# Tuning a nanobody against 6-carboxy-5,6,7,8-tetrahydropterin synthase

Picture a protein surface made mostly of helices, with loops at its edges and hydrophobic side chains scattered among charged ones. That was the patch our nanobody covered on 6-carboxy-5,6,7,8-tetrahydropterin synthase from Myxococcia. Every structure here was predicted, and every change in binding was computed rather than measured.

Our target: MFEVSVQTTISASHRLRGHQGKCEKLHGHNWRIEATAGREELDGLGMVVDFSIFRQMLKEATASFDHTDLNGLPEFERVNPSSENLARIVYERLRPRLARGGVRLLRVTVWETEGSAAVYHEEE

Our starting nanobody: QVKLEESGGGLVQAGGSLRLSCAASGSIDDIGDVGWFRQAPGKEREFVADIIWSSGLAYYADSVKGRFTIYRDNYKNTVYLQMNSLKPEDTAVYYCNAVTLGFTDEYWGQGTQVTVSS

Here is the predicted structure of the unmutated complex.
């Protein structure tokens, strides 16, 4: 299997409802978001997917979060805007777009800090 | 709601060209992709080409790369599929498809017949 990755960064504020600590107060992060796609057999140009197309899809999947208060978005009315939920939502937005072209989305990785990441992928 | 109207299908000799049009109307604010799919008799519907609405970046099925070009007209909310060097294997009903960002809604046209004679 061949794998390719693209990444983008969003800047947003959030708070985690019910945390009872500093995370329950509104604060900001620069999240680095990486999507990884794969293919068993390369396409006619020897690629999994064109990087420019993949990066554009990732930018669109994350654009509604950038420069926002995540707690004010419909996606986060009933769930906390955690790195885990960001990873899942971005994954769910990307997977069907890539699948249209026969490309498998393997995982989305969200770094909240340089040393802390959440990963979402589907189970087999 | 979004309405898609295809046009431009027809009968053409092998090696010829056709241009399909897909006019989008209605509530088009959140369109992420517009694309073309095709279905030949007795076969499953297959992907042909897609254009990312915001950027104009396009991608294609291997079977049509270099022969087909998808592009949009921002003024008319219309997506075109230019089909060159047509082969009998390209004979199918071609469907325009639009999906919203995040795949929350999906819309299909009624289809237009393309027939390529040898």
């Amino acid at each position: 299997m061949f794998e390719v990755s693209v990444q983008t960064t969003i800047s947003a504020s959030h708070r985690l409802r019910g945390h009872q600590g500093k995370c329950e107060k509104l604060h900001g992060h620069n999240w680095r978001i990486e999507a990884t796609a794969g293919r068993e057999e390369l396409d006619g140009l020897g690629m999994v997917v064109d990087f420019s197309i993949f990066r554009q899809m990732l930018k669109e999947a994350t654009a509604s979060f950038d420069h926002t208060d995540l707690n004010g978005l419909p996606e986060f009315e009933r769930v906390n805007p955690s790195s885990e939920n960001l990873a899942r939502i971005v994954y769910e937005r990307l997977r069907p777009r890539l699948a249209r072209g026969g490309v498998r989305l393997l995982r989305v990785t969200v770094w909240e800090t340089e040393g802390s990441a959440a990963v979402y992928h589907e189970e087999e | 709601q979004v309405k898609l109207e295809e046009s431009g299908g027809g009968l053409v000799q092998a090696g010829g060209s056709l241009r399909l049009s897909c006019a989008a109307s209605g509530s088009i604010d959140d369109i992420g992709d517009v694309g073309w799919f095709r279905q030949a008799p007795g076969k499953e519907r297959e992907f042909v080409a897609d254009i990312i609405w915001s950027s104009g970046l396009a991608y294609y099925a291997d079977s049509v790369k270099g022969r087909f070009t998808i592009y949009r007209d921002n003024y008319k909310n219309t997506v075109y599929l230019q089909m060159n060097s047509l082969k009998p294997e390209d004979t199918a009903v071609y469907y325009c498809n639009a999906v919203t960002l995040g795949f929350t809604d999906e819309y299909w046209g009624q289809g237009t017949q393309v027939t390529v004679s040898s």

Numbering runs sequentially along each chain, without an antibody scheme. At the start, the binder's CDR2 loop lay across target residues I53, Q56, M57 and E60, while CDR1 met the target's R97. Binder residues F37, F47, D50 and N97 surrounded the target's R100. In each round, a script mutated the best design so far. Try guessing as we go.

## Y to A at position 59, L to M at position 101

The binder's Y59 rested against target I53 and M57 and hydrogen-bonded to the backbone of R97. In CDR3, L101 touched target E60.

Predicted binding was far weaker, and no reliable pose emerged. Losing the aromatic ring was a plausible cause, but the two mutations were never separated.

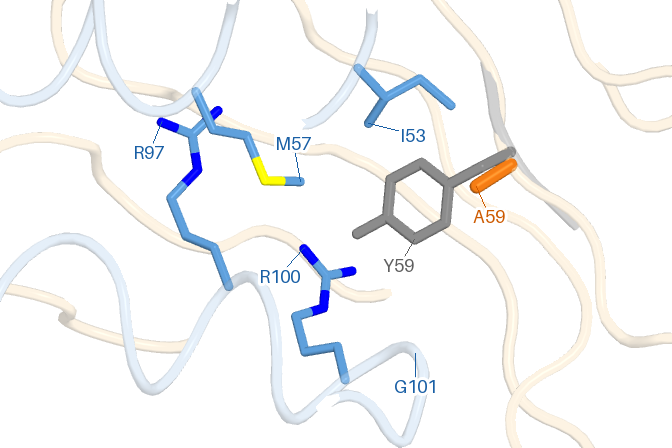
Y to A at position 59, with the old side chain gray, the new one orange, and target I53, M57, R97, R100 and G101 blue. Each close-up shows one of several predicted models, with close polar atoms joined by dashes; some don't hold up in repeat predictions, and the text doesn't count them.

## S to G at position 54, S to N at position 55

Both serines sat in CDR2. S54 hydrogen-bonded to target Q56 and E60, and S55 leaned on Q56.

The pair ranked lower. N55 kept the packing and added a hydrogen bond to Q56, but G54 only grazed E60, and binder L57 lost contact with Q56. Perhaps the loop sat less snugly.

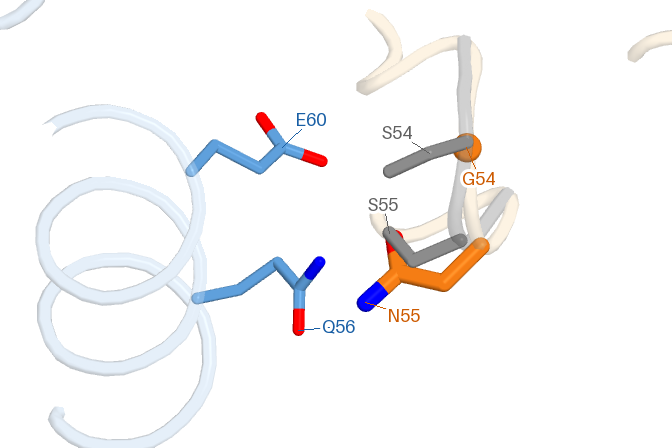
S to G at position 54 and S to N at position 55, with target Q56 and E60.

## L to Y at position 57, F to Y at position 103

L57 in CDR2 lay against target I53 and Q56, while F103 in CDR3 had no consistent partner.

These mutations were predicted to diminish binding, and the binder's placement became uncertain. Tyrosine may have been too bulky at 57, though either change could have been responsible.

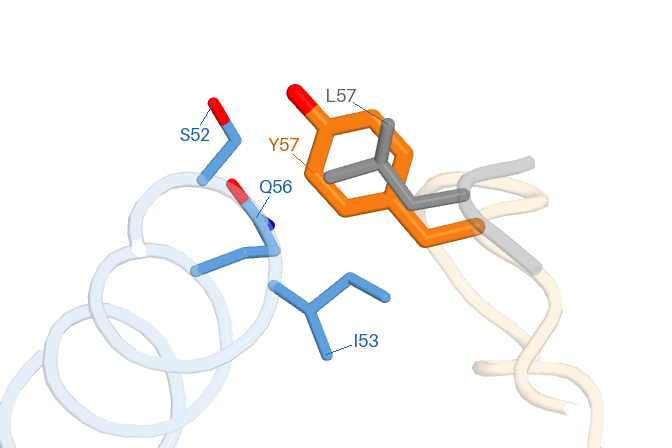
L to Y at position 57, with target S52, I53 and Q56.

## D to E at position 50

D50 in CDR2 formed a salt bridge with target R100. Glutamate offered the same charge, one methylene farther out.

The design ranked far lower, with no dependable pose. The salt bridge probably required the right reach as well as the right charge.

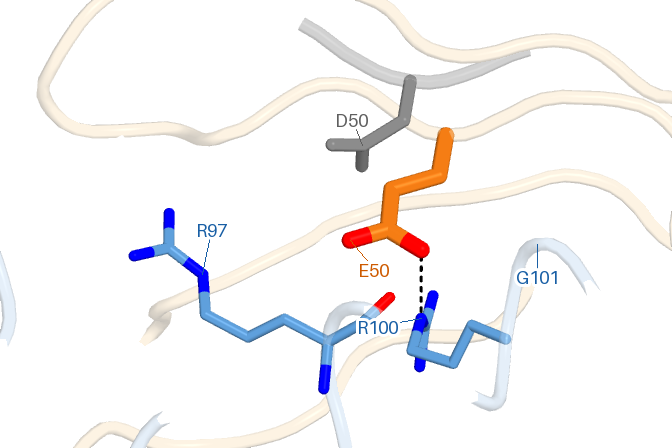
D to E at position 50, with target R97, R100 and G101.

## I to V at position 52

Here the side chain lost one carbon. I52, in CDR2, had nestled against target I53, Q56 and M57.

Predicted binding became much weaker. There was no trustworthy pose to inspect, but valine may have left this largely hydrophobic spot underfilled.

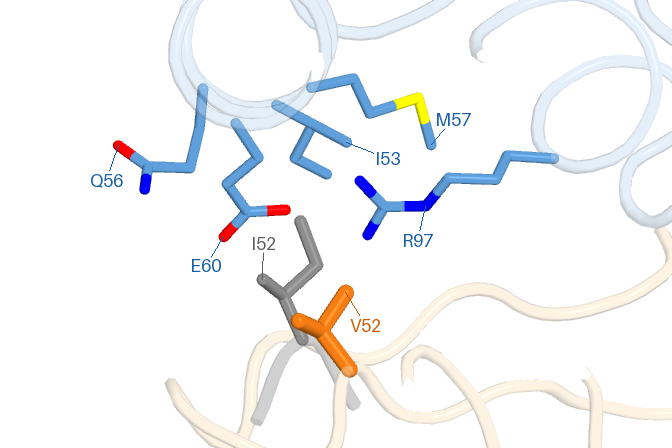
I to V at position 52, with target I53, Q56, M57, E60 and R97.

## D to Y at position 33, S to I at position 54

D33 in CDR1 lay against target R97 and formed a salt bridge with it. Binder S54 hydrogen-bonded to target Q56 and E60.

The ranking was essentially unchanged, so the starting design stayed. Y33 still touched R97, I54 had no lasting contact, and the pose shifted. Binder D50 switched its salt bridge from target R100 to R97, while binder G32 lost its backbone hydrogen bond to R97. Gains and losses across the rearranged interface apparently balanced.

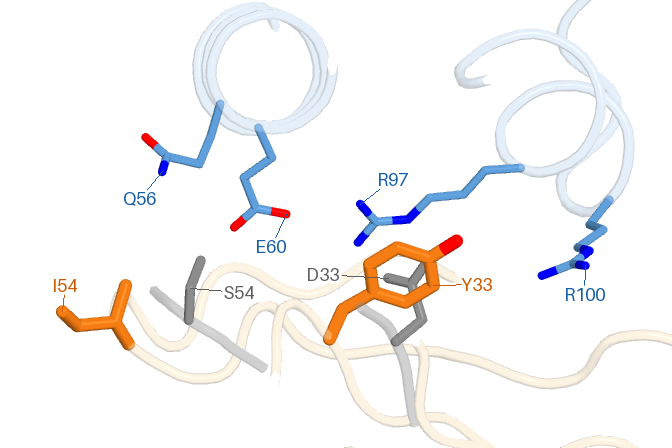
D to Y at position 33 and S to I at position 54, with target Q56, E60, R97 and R100.

## N to Y at position 97

The binder's N97, at the base of CDR3, hydrogen-bonded to target R100.

This mutation was predicted to diminish binding sharply and left the pose unresolved. A large ring likely crowded the arginine while removing its amide partner.

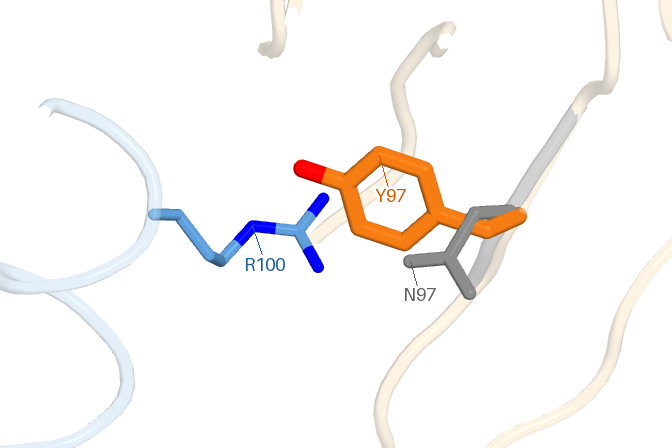
N to Y at position 97, laid onto the earlier design's pose, with target R100.

## G to L at position 102

G102 in CDR3, having no side chain, only brushed target R93.

Predicted binding was far stronger, and this became the best design so far. L102 made a backbone hydrogen bond to R93, although binder Y59 lost its bond to the backbone of target R97. Leucine may have steadied a flexible loop while adding surface for packing.

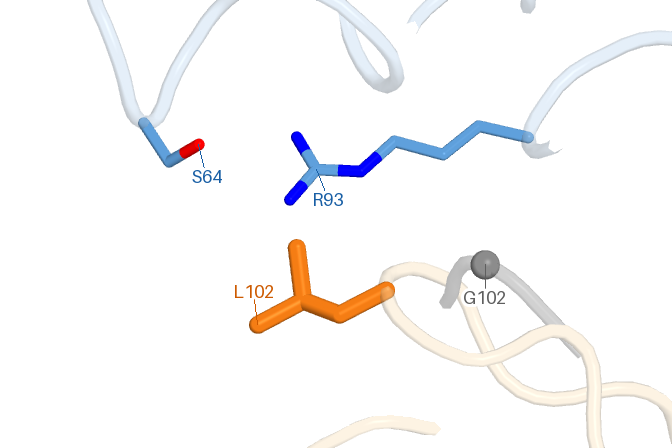
G to L at position 102, with target S64 and R93.

## I to L at position 52, S to K at position 54

With L102 in place, binder I52 touched target I53, Q56 and M57, and binder S54 hydrogen-bonded to E60.

The pair ranked higher, and both mutations were carried forward. L52 kept Q56 and M57 but left I53, and K54 scarcely reached E60. Those contacts did not explain the gain.

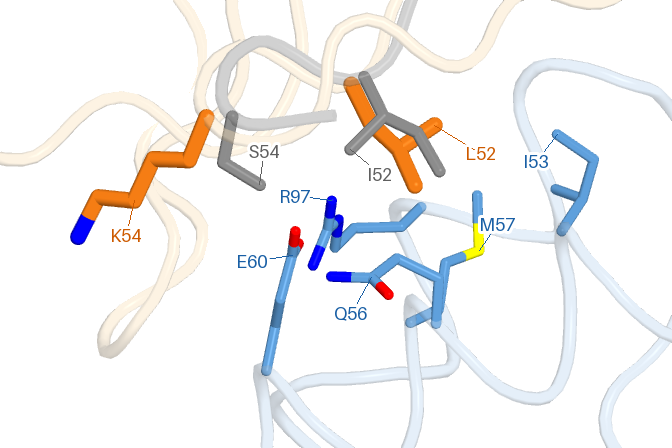
I to L at position 52 and S to K at position 54, with target I53, Q56, M57, E60 and R97.

## G to K at position 32, A to L at position 58

G32 in CDR1 made a backbone hydrogen bond to target R97, and A58 in CDR2 skimmed target I53.

This variant ranked much lower and could not be placed reliably. Lysine may have distorted the backbone or repelled the arginine, but leucine's added bulk could also have mattered.

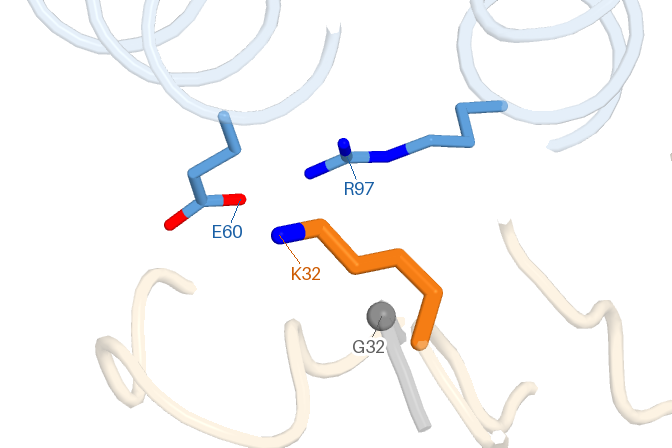
G to K at position 32, with target E60 and R97.

## D to N at position 33

Binder D33 still had its packing and salt bridge with target R97. Asparagine offered a similar shape without the charge.

Predicted binding was weaker. N33 hydrogen-bonded to R97 and touched both R97 and R100, and binder N97 gained a backbone hydrogen bond to R100. These additions apparently could not replace the charge pairing.

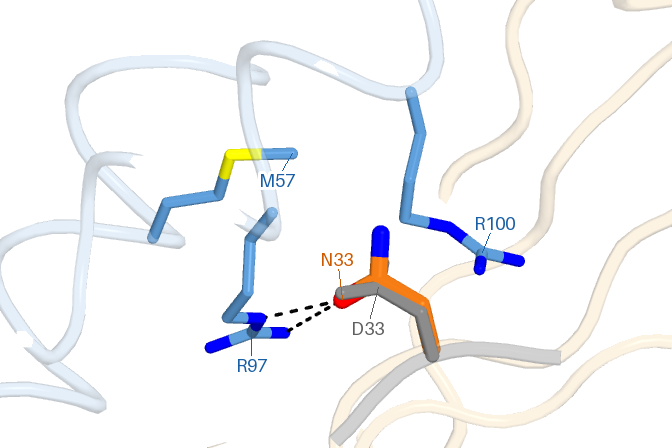
D to N at position 33, with target M57, R97 and R100.

## L to V at position 57, L to I at position 102

Binder L57 touched target I53 and Q56. Binder L102 lay against target R93, alongside its backbone hydrogen bond.

Together, the mutations were predicted to diminish binding. I102 preserved the R93 contacts, whereas V57 reached only I53. That suggested the shorter side chain at 57 as the cause, without proving it.

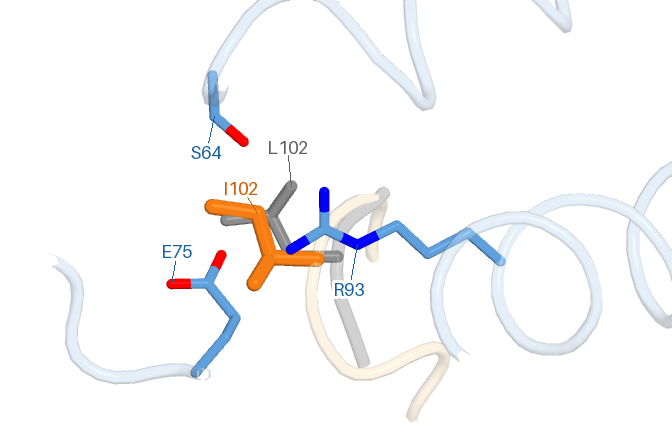
L to I at position 102, with target S64, E75 and R93.

## D to S at position 29

D29 carried a negative charge in CDR1 and had no persistent contact with the target.

Predicted binding stayed about level, and the mutation was not kept. Serine found no partner either, as one might expect outside the interface.

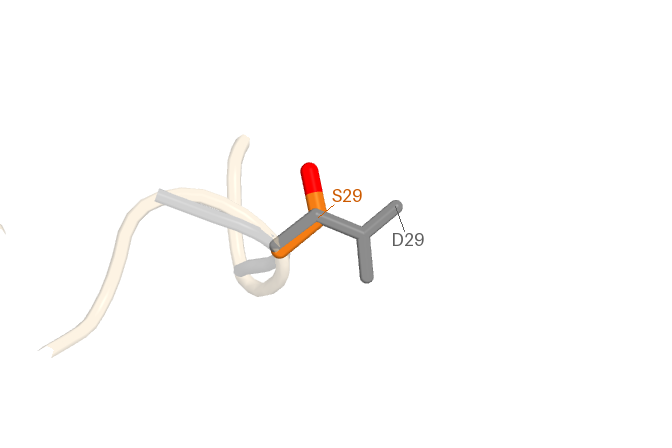
D to S at position 29, with no target residue near enough to draw.

## S to A at position 55, T to P at position 104

S55 in CDR2 rested on target Q56, and T104 in CDR3 on target R93 and P96.

This pair was predicted to boost binding, and both mutations were kept. A55 still met Q56, while P104 touched only R93. Elsewhere, binder D33 and N97 settled against target R100, with N97 adding a backbone hydrogen bond. Proline may have stiffened CDR3, but neither mutation was tested alone.

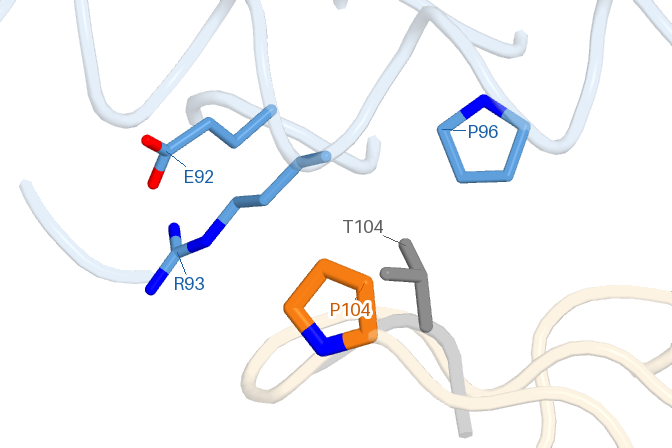
T to P at position 104, with target E92, R93 and P96.

## L to W at position 52

Binder L52 sat against target Q56 and M57. Tryptophan brought a much larger hydrophobic surface.

The design ranked far lower. W52 reached target I53 and E60 as well, but binder G32, A55 and L57 lost their contacts with R97, Q56 and I53, respectively. The big ring probably wedged its neighbours away.

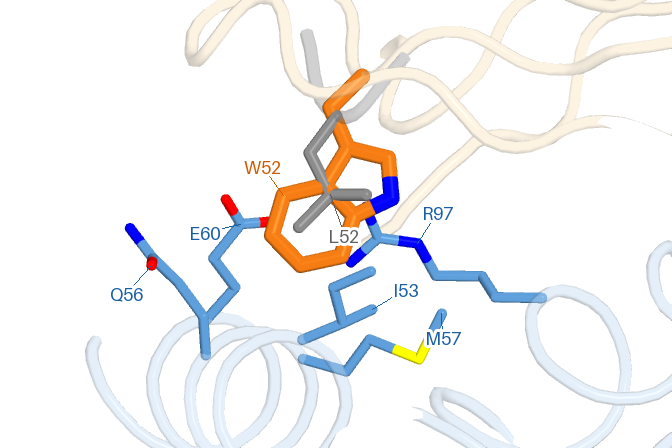
L to W at position 52, with target I53, Q56, M57, E60 and R97.

## The best design and what this target wanted

The overall best design came from round 14. It carried L52, K54, A55, L102 and P104, ranked far higher than the start, and had a confidently predicted interface.

Its sequence: QVKLEESGGGLVQAGGSLRLSCAASGSIDDIGDVGWFRQAPGKEREFVADILWKAGLAYYADSVKGRFTIYRDNYKNTVYLQMNSLKPEDTAVYYCNAVTLLFPDEYWGQGTQVTVSS

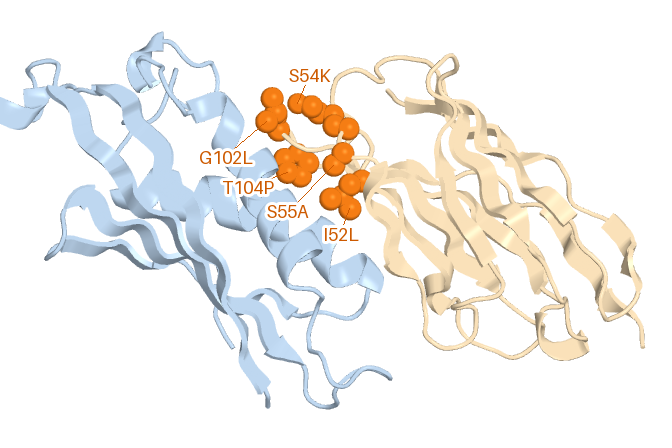
The final complex, with the target pale blue, the binder pale orange, and side chains that differ from the start as orange spheres.

So what should you take home? The predictions favored closely fitted partners for the target's arginines. For R97, those were binder G32 and a negatively charged D33. For R100, they were the short acid D50 and the compact amide N97, beside the framework rings F37 and F47.

Against target I53, Q56 and M57, the predictions favored a medium aliphatic side chain, leucine or isoleucine, at binder position 52. Paired mutations also pointed, less firmly, to a small residue at 55, leucine at 57 and tyrosine at 59. At target R93, leucine at binder position 102 gave the clearest predicted gain, and proline at 104 belonged to a favorable pair.

The changes to avoid, on these predictions, were lengthening the acid at 50, placing a bulky ring at 52 or 97, shrinking 52 to valine, and swapping the acid at 33 for its amide. On this surface, fit appeared to matter more than simply touching more of the target.